Designing a nanobody against a RAMA domain-containing protein

The target is a RAMA domain-containing protein from Streptomycetaceae: MTVVIRVSLPNATVETKTVGDDIHIDIRVAEDGSDSATSTTPGGLAPMLERGDLVAGEELYWSRPRLGVKHLATVLPNGWLQFDGKAYRTPSGAAVAAAHTAADGWTAWRRSRDGVIIGSLRNQD

The starting nanobody, numbered sequentially along the chain, is: QVQLQESGGGSVQPGGSLTLSCAASGYTFSDYNMGWFRQAPGKENEGVAAIFNYGNLTTYADSVKGRFTISRDNAKDTVYLRMNSLKPEDTAIYYCASTKNNPMNKYRMDYWGQGTQVTVSS

Predicted structure:
Amino acid sequence: MTVVIRVSLPNATVETKTVGDDIHIDIRVAEDGSDSATSTTPGGLAPMLERGDLVAGEELYWSRPRLGVKHLATVLPNGWLQFDGKAYRTPSGAAVAAAHTAADGWTAWRRSRDGVIIGSLRNQD
Amino acid sequence: QVQLQESGGGSVQPGGSLTLSCAASGYTFSDYNMGWFRQAPGKENEGVAAIFNYGNLTTYADSVKGRFTISRDNAKDTVYLRMNSLKPEDTAIYYCASTKNNPMNKYRMDYWGQGTQVTVSS
């Protein structure tokens, strides 16, 4: 009997070892959203692209009126988010880069065409 | 003194192919996303294809998907548009443009080329 396990994770390394009667699978994923130009890892926006809730090349914005700034980002075809010329696997990675501190990108970024918070597209239509 | 200069336009029969080039100078080309836009007579300027400076990721208008291919060569500061299976409705002036923002949004472009004519006629 053959068991096949397929792993589709960004920048993941997979190790397998037998420990007693168990098989341990250790999957390690890079935490930094910034990545190389050749990454094939789907970004956090990929499900929204597949459903058509976001369009590749589409603009997102984050208005911070108290600071007098409006950040702009672009949805990449692989579901990453481009901000200030760099790509981030998740909206939170881009938000942290924009804010230079902890930030939740799923509540920060809005779709420019209608102002919808992108977090609302994630698990709730 | 940023300059974007298109070349490679011309006339071709339906089903033919052309490759457009856009040579950039006067700025750091590798920092910018690049887009090709077109304007047919009596029509709005529309985004055709874009290539991001990250990962050379690309996006296309639905009307050209599968027929057009955008690429870039950062060593030569040049972006290309290979157009296959050309149709009369592809007849337009084609412009290259660059931006650090959304490369499919004509209102977000920082720099524009002068354009090159592509004519597809039976």

Every structure here, and every gain, loss or tie in binding, is computed rather than measured.

The first mutant combines Y54F and N101D and is predicted to bind far more tightly than the start. In CDR2, Y54 lay against target L76 and A87; F54 keeps both and adds D35, S39 and W80. Losing the hydroxyl may help the ring settle into this largely nonpolar patch. In CDR3, D101 only grazes target L72, where N101 rested, and T74. Binder K100 gains a backbone hydrogen bond with target G85, while binder R108 loses its salt bridge to E59. Both swaps are kept, and their shares of the gain cannot be separated.

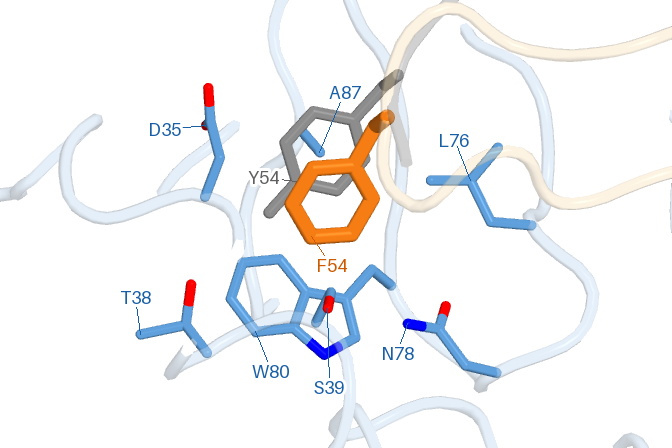
Y54F, with the old side chain gray, the new one orange and target residues, including L76, W80 and A87, blue. The close-ups each come from a single predicted structure, whose polar contacts are dashed; only those that persist from model to model count as bonds in the text.

Modelling N53Y with R108W places the binder far below the best design so far. N53 hydrogen-bonded to target Q82 and the backbone of G85, and R108 leaned on target L72. The mutant has no reliable pose, so its contacts are unknown, but a bulky tyrosine seems unlikely to reproduce two short polar links.

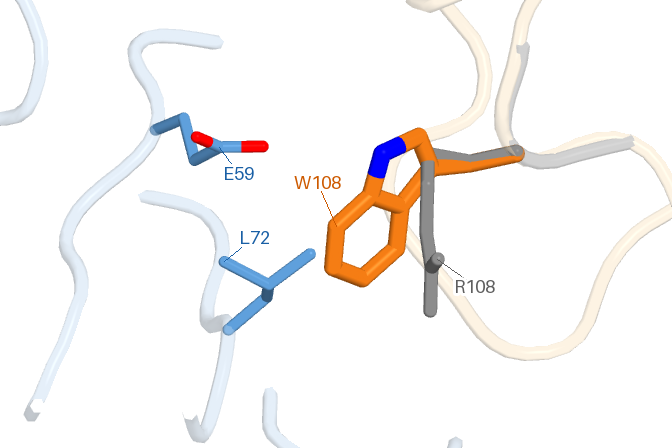
R108W near target E59 and L72, with the mutant laid onto the earlier pose.

N102S with R108V greatly weakens predicted binding. N102 hydrogen-bonded to the backbone of target G57 and rested on T74. No dependable pose emerges, though both new side chains are shorter and might fall short of G57 and L72.

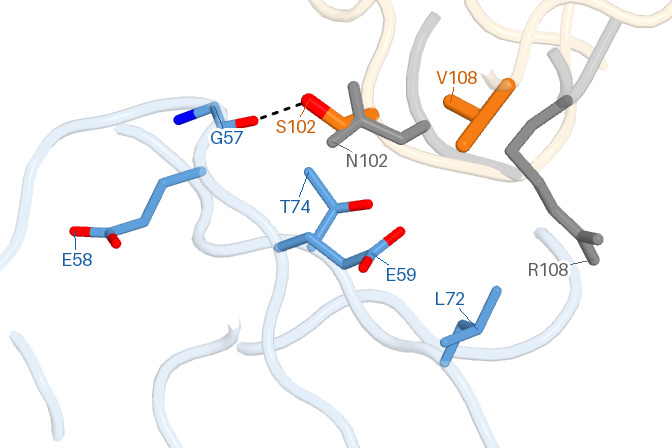
N102S and R108V with target G57, E59, L72 and T74.

With N33W, K100S and R108W, the binder is expected to underperform the best design so far by a wide margin, and its placement is uncertain. Tryptophan may be too large to replace the hydrogen bond from N33, in CDR1, to target Q82. K100 binds target G85 through its backbone, which serine could also do, while R108W again alters the contact with L72. No one swap can be blamed.

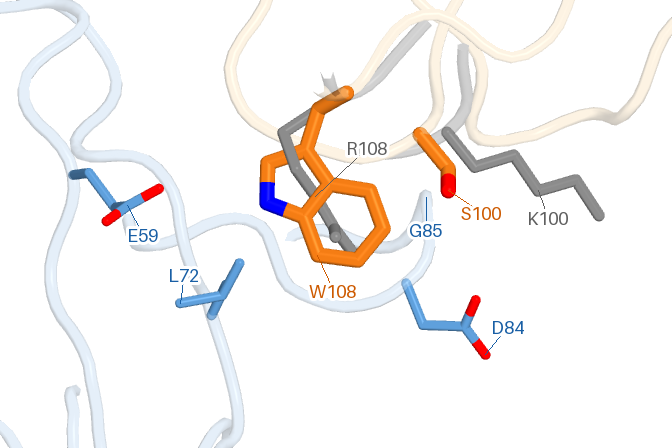
K100S and R108W near target E59, L72 and G85, with the mutant laid onto the earlier pose.

L57Y with N102Y produces much looser predicted binding, again without a trustworthy pose. L57 sat against target L76, P77 and N78, and N102 bonded to the G57 backbone. Rigid rings may fit poorly where these smaller side chains lay.

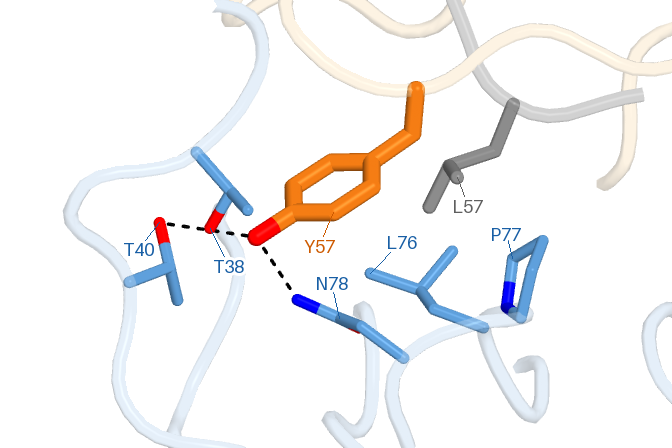
L57Y with target L76, P77 and N78.

G55E with L57M is computed to rank above the best design so far. G55 hardly reached target S39, whereas E55 lies against it and forms a hydrogen bond, a natural pairing for a carboxylate and a serine. The flexible M57 keeps target P77 and N78 but leaves L76. Binder T59 picks up target A56, and F54 loses D35. The new hydrogen bond is a plausible source of the gain, and both swaps are carried forward.

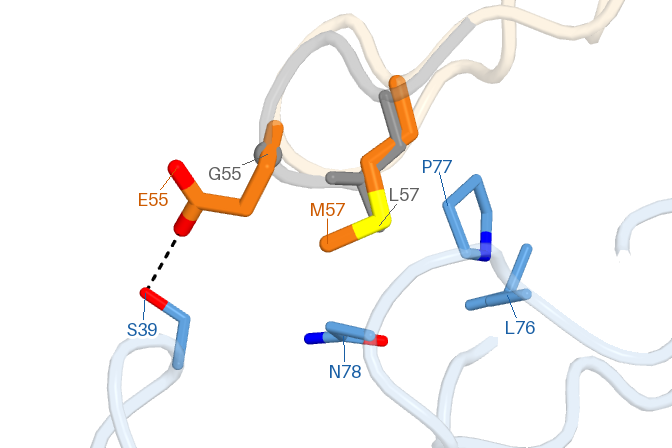
L57M and G55E with target S39, L76, P77 and N78.

F54M with N102H sharply weakens predicted binding and leaves the pose unresolved. F54 covered target S39, L76, W80 and A87, and methionine, though nonpolar, lacks its broad, flat face. Histidine may also miss the hydrogen bond that N102 made to target G57.

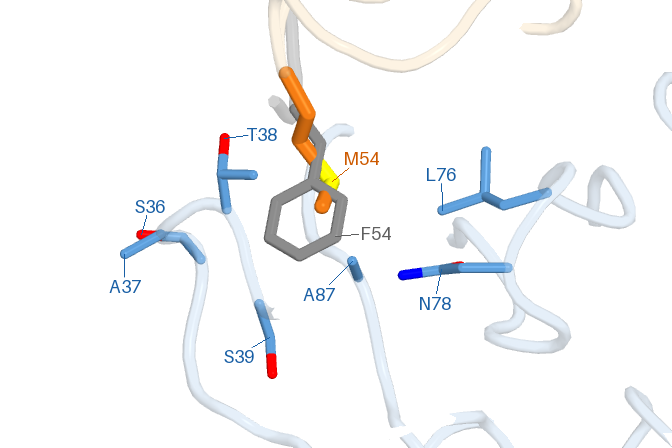
F54M with target S39, L76 and A87.

Carrying F52W, K100L and N105S, the binder is predicted to fall well short of the best design so far. F52 rested on target T74 and L76, K100 paired with the G85 backbone, and N105 only brushed E59. A larger ring at 52 might crowd the interface, but without a credible pose that is conjecture.

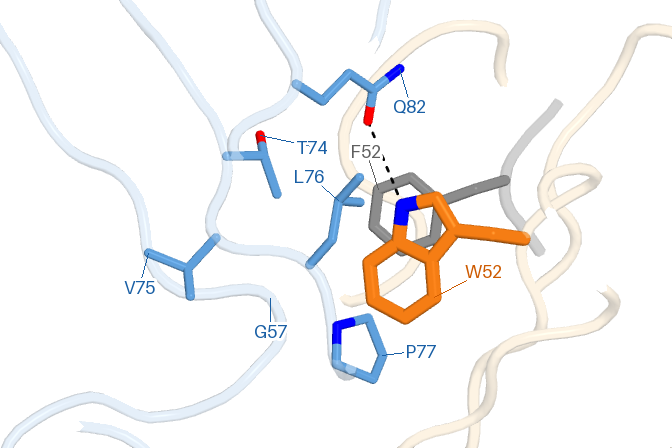
F52W with target T74, L76 and P77.

N56G with D110Q produces roughly equivalent predicted binding. Neither position holds a lasting contact with the target before or after, which fits the result. The swaps are not kept.

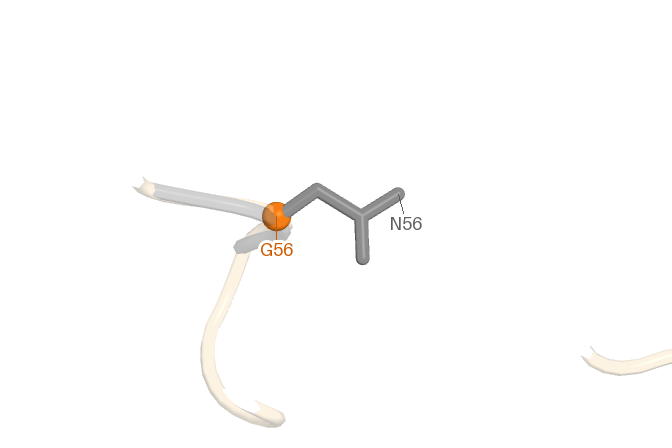
N56G, with the old binder laid onto the new pose and no target residue close enough to draw.

F54Y with D101N, which restores both original residues, is modelled far below the best design so far. Y54 keeps target L76, W80 and A87 but loses S39, and binder T59 leaves A56. N101 rests on target L72 and removes a like-charge pairing that D101 had with E59. Binder N102 adds a backbone hydrogen bond to T74, and R108 regains its salt bridge to E59, though it also nears the positive target K70. The apparent gains do not compensate, which supports F54 and D101 as a pair without separating them.

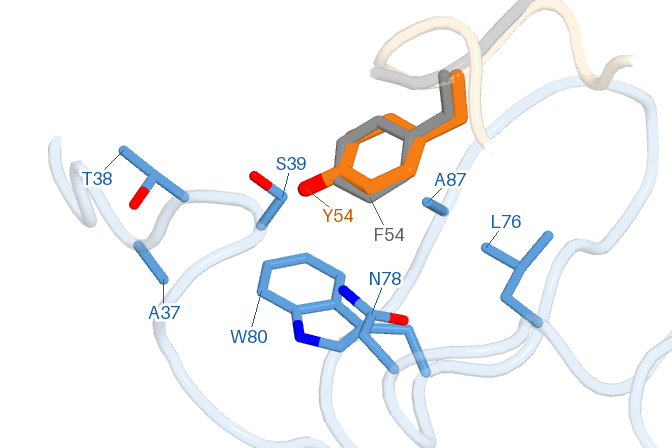
F54Y with target S39, L76, W80 and A87.

N33Q with N102Y weakens predicted binding severely, and the mutant cannot be placed with confidence. Glutamine keeps the amide of N33, but its extra length may spoil the hydrogen bond to target Q82. The tyrosine, which displaces the bond to target G57, could equally be responsible.

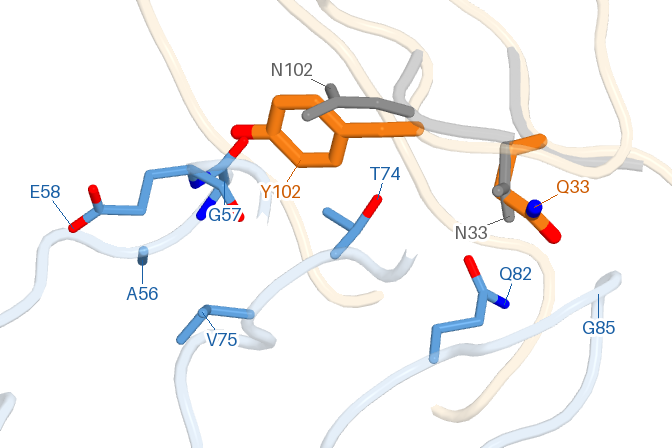
N102Y and N33Q near target G57, T74 and Q82, with the mutant laid onto the earlier pose.

With Y107D, M109A and D110Q, the binder is predicted to outperform the best design so far. None of these CDR3 positions touches the target steadily before or after, but neighbouring R108 recovers its salt bridge to target E59. The swaps may act indirectly, by changing how the loop presents that arginine. D110Q made little difference alongside N56G, which hints at the other two without proving it. All three are kept.

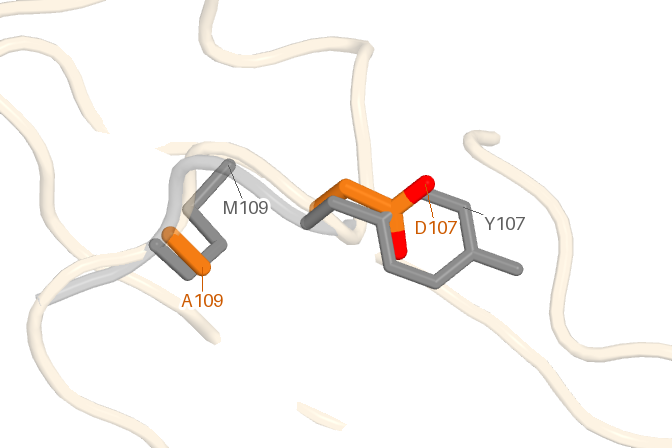
Y107D and M109A, with no target residue close enough to draw.

N102Q with R108F produces far looser predicted binding. Q102 lies against target V55, G57 and E58 but lacks the hydrogen bond to the G57 backbone. F108 gives up both the E59 salt bridge and L72. Binder F52 gains target P77, but T59 loses A56 and K100 loses G85. New packing seems a poor trade for these specific polar links.

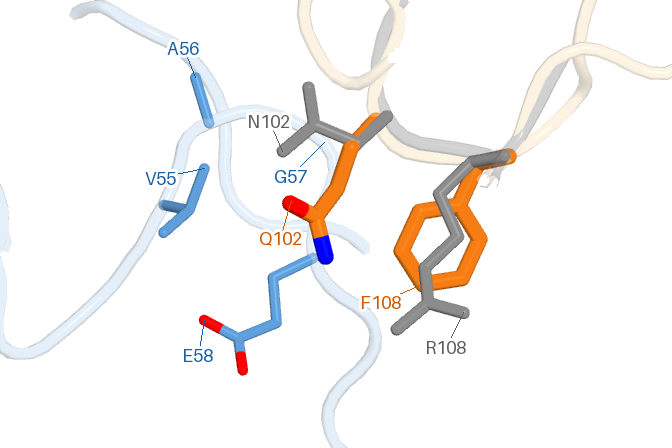
N102Q and R108F with target V55, G57 and E58, with the old binder laid onto the new pose.

The computed ranking puts E55K with D101Q far below the best design so far. K55 abandons target S39 for a hydrogen bond to the A37 backbone. Q101 escapes the like charge of target E59 but only skims L72, on which D101 now rests, and T74. Binder N102 gains a backbone hydrogen bond to T74. Losing the fit against S39 or L72 may outweigh those benefits.

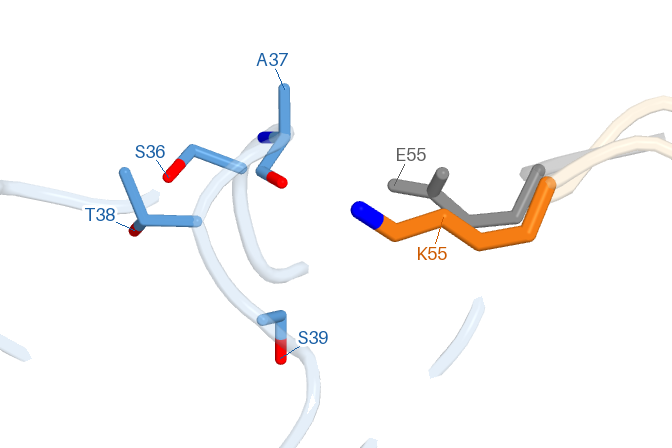
E55K with target A37 and S39.

N53P with D101S greatly weakens predicted binding. Proline cannot donate a hydrogen bond, and P53 loses the links to target Q82 and G85. S101 makes only glancing contact with target E59, L72 and T74. The interface also shifts: F54 trades target W80 for Q82 and K86, M57 regains L76, and T59 and K100 lose their partners. This suggests that N53 may help position the surrounding residues, although S101 could contribute.

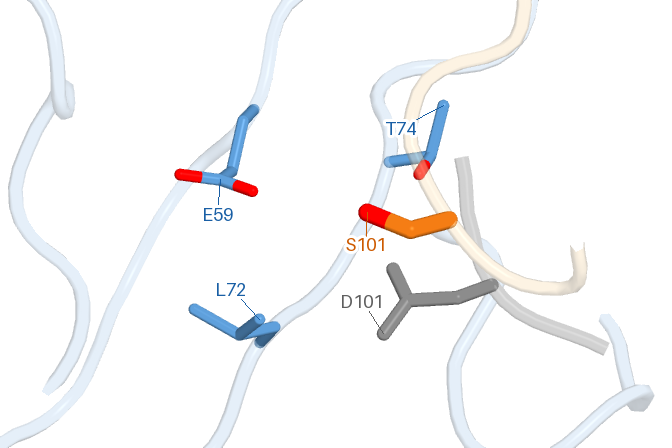
D101S with target E59, L72 and T74.

With F54H and N102D, the binder is expected to perform much worse than the best design so far, and no convincing pose appears. Histidine brings polarity to the patch around target L76, W80 and A87. Aspartate has the shape of N102 but lacks its side-chain hydrogen bond donor, which the target G57 backbone may need.

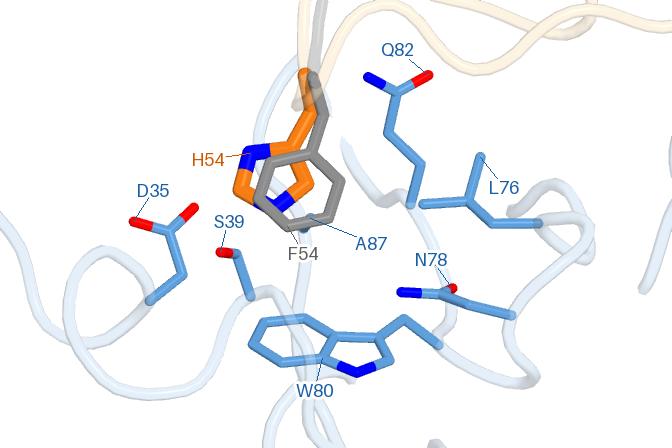
F54H near target L76, W80 and A87, with the mutant laid onto the earlier pose.

The best design overall carries Y54F, G55E, L57M, N101D, Y107D, M109A and D110Q. It is predicted to bind far better than the start, with a confidently modelled interface.

Its sequence is: QVQLQESGGGSVQPGGSLTLSCAASGYTFSDYNMGWFRQAPGKENEGVAAIFNFENMTTYADSVKGRFTISRDNAKDTVYLRMNSLKPEDTAIYYCASTKDNPMNKDRAQYWGQGTQVTVSS

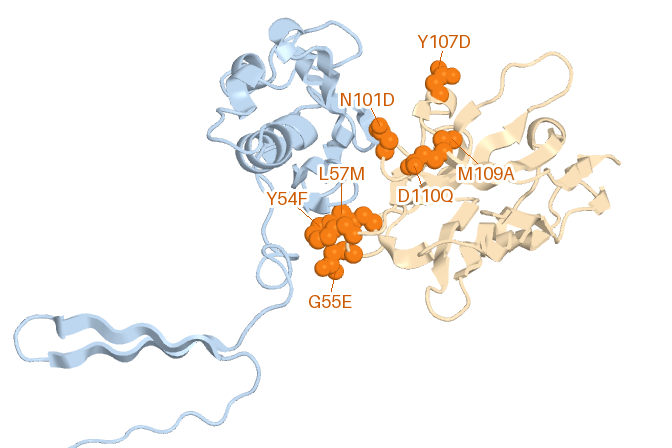
The final complex, with the target pale blue, the binder pale orange and side chains that differ from the start as orange spheres.

The predictions favor a nonpolar CDR2 surface around target L76: phenylalanine at 52 against T74 and L76, phenylalanine at 54 against L76, W80 and A87, and methionine at 57 against P77 and N78. Around it they favor well-fitted polar partners: N33 and N53 for target Q82, E55 for S39, N102 for the G57 backbone, and the K100 backbone for G85. R108 supplies a positive charge for target E59, and D107, A109 and Q110 together may help present it. Aspartate is the preferred residue at 101, even though its nearness to E59 leaves that preference poorly explained by contacts.

The predictions argue against enlarging the side chains at 33, 52 and 53, placing tyrosine at 57, reversing the charge at 55, and replacing F54, D101, N102 or R108. Every mutant changed several residues at once, so the firmest warnings are the repeated ones, above all at 102 and 108.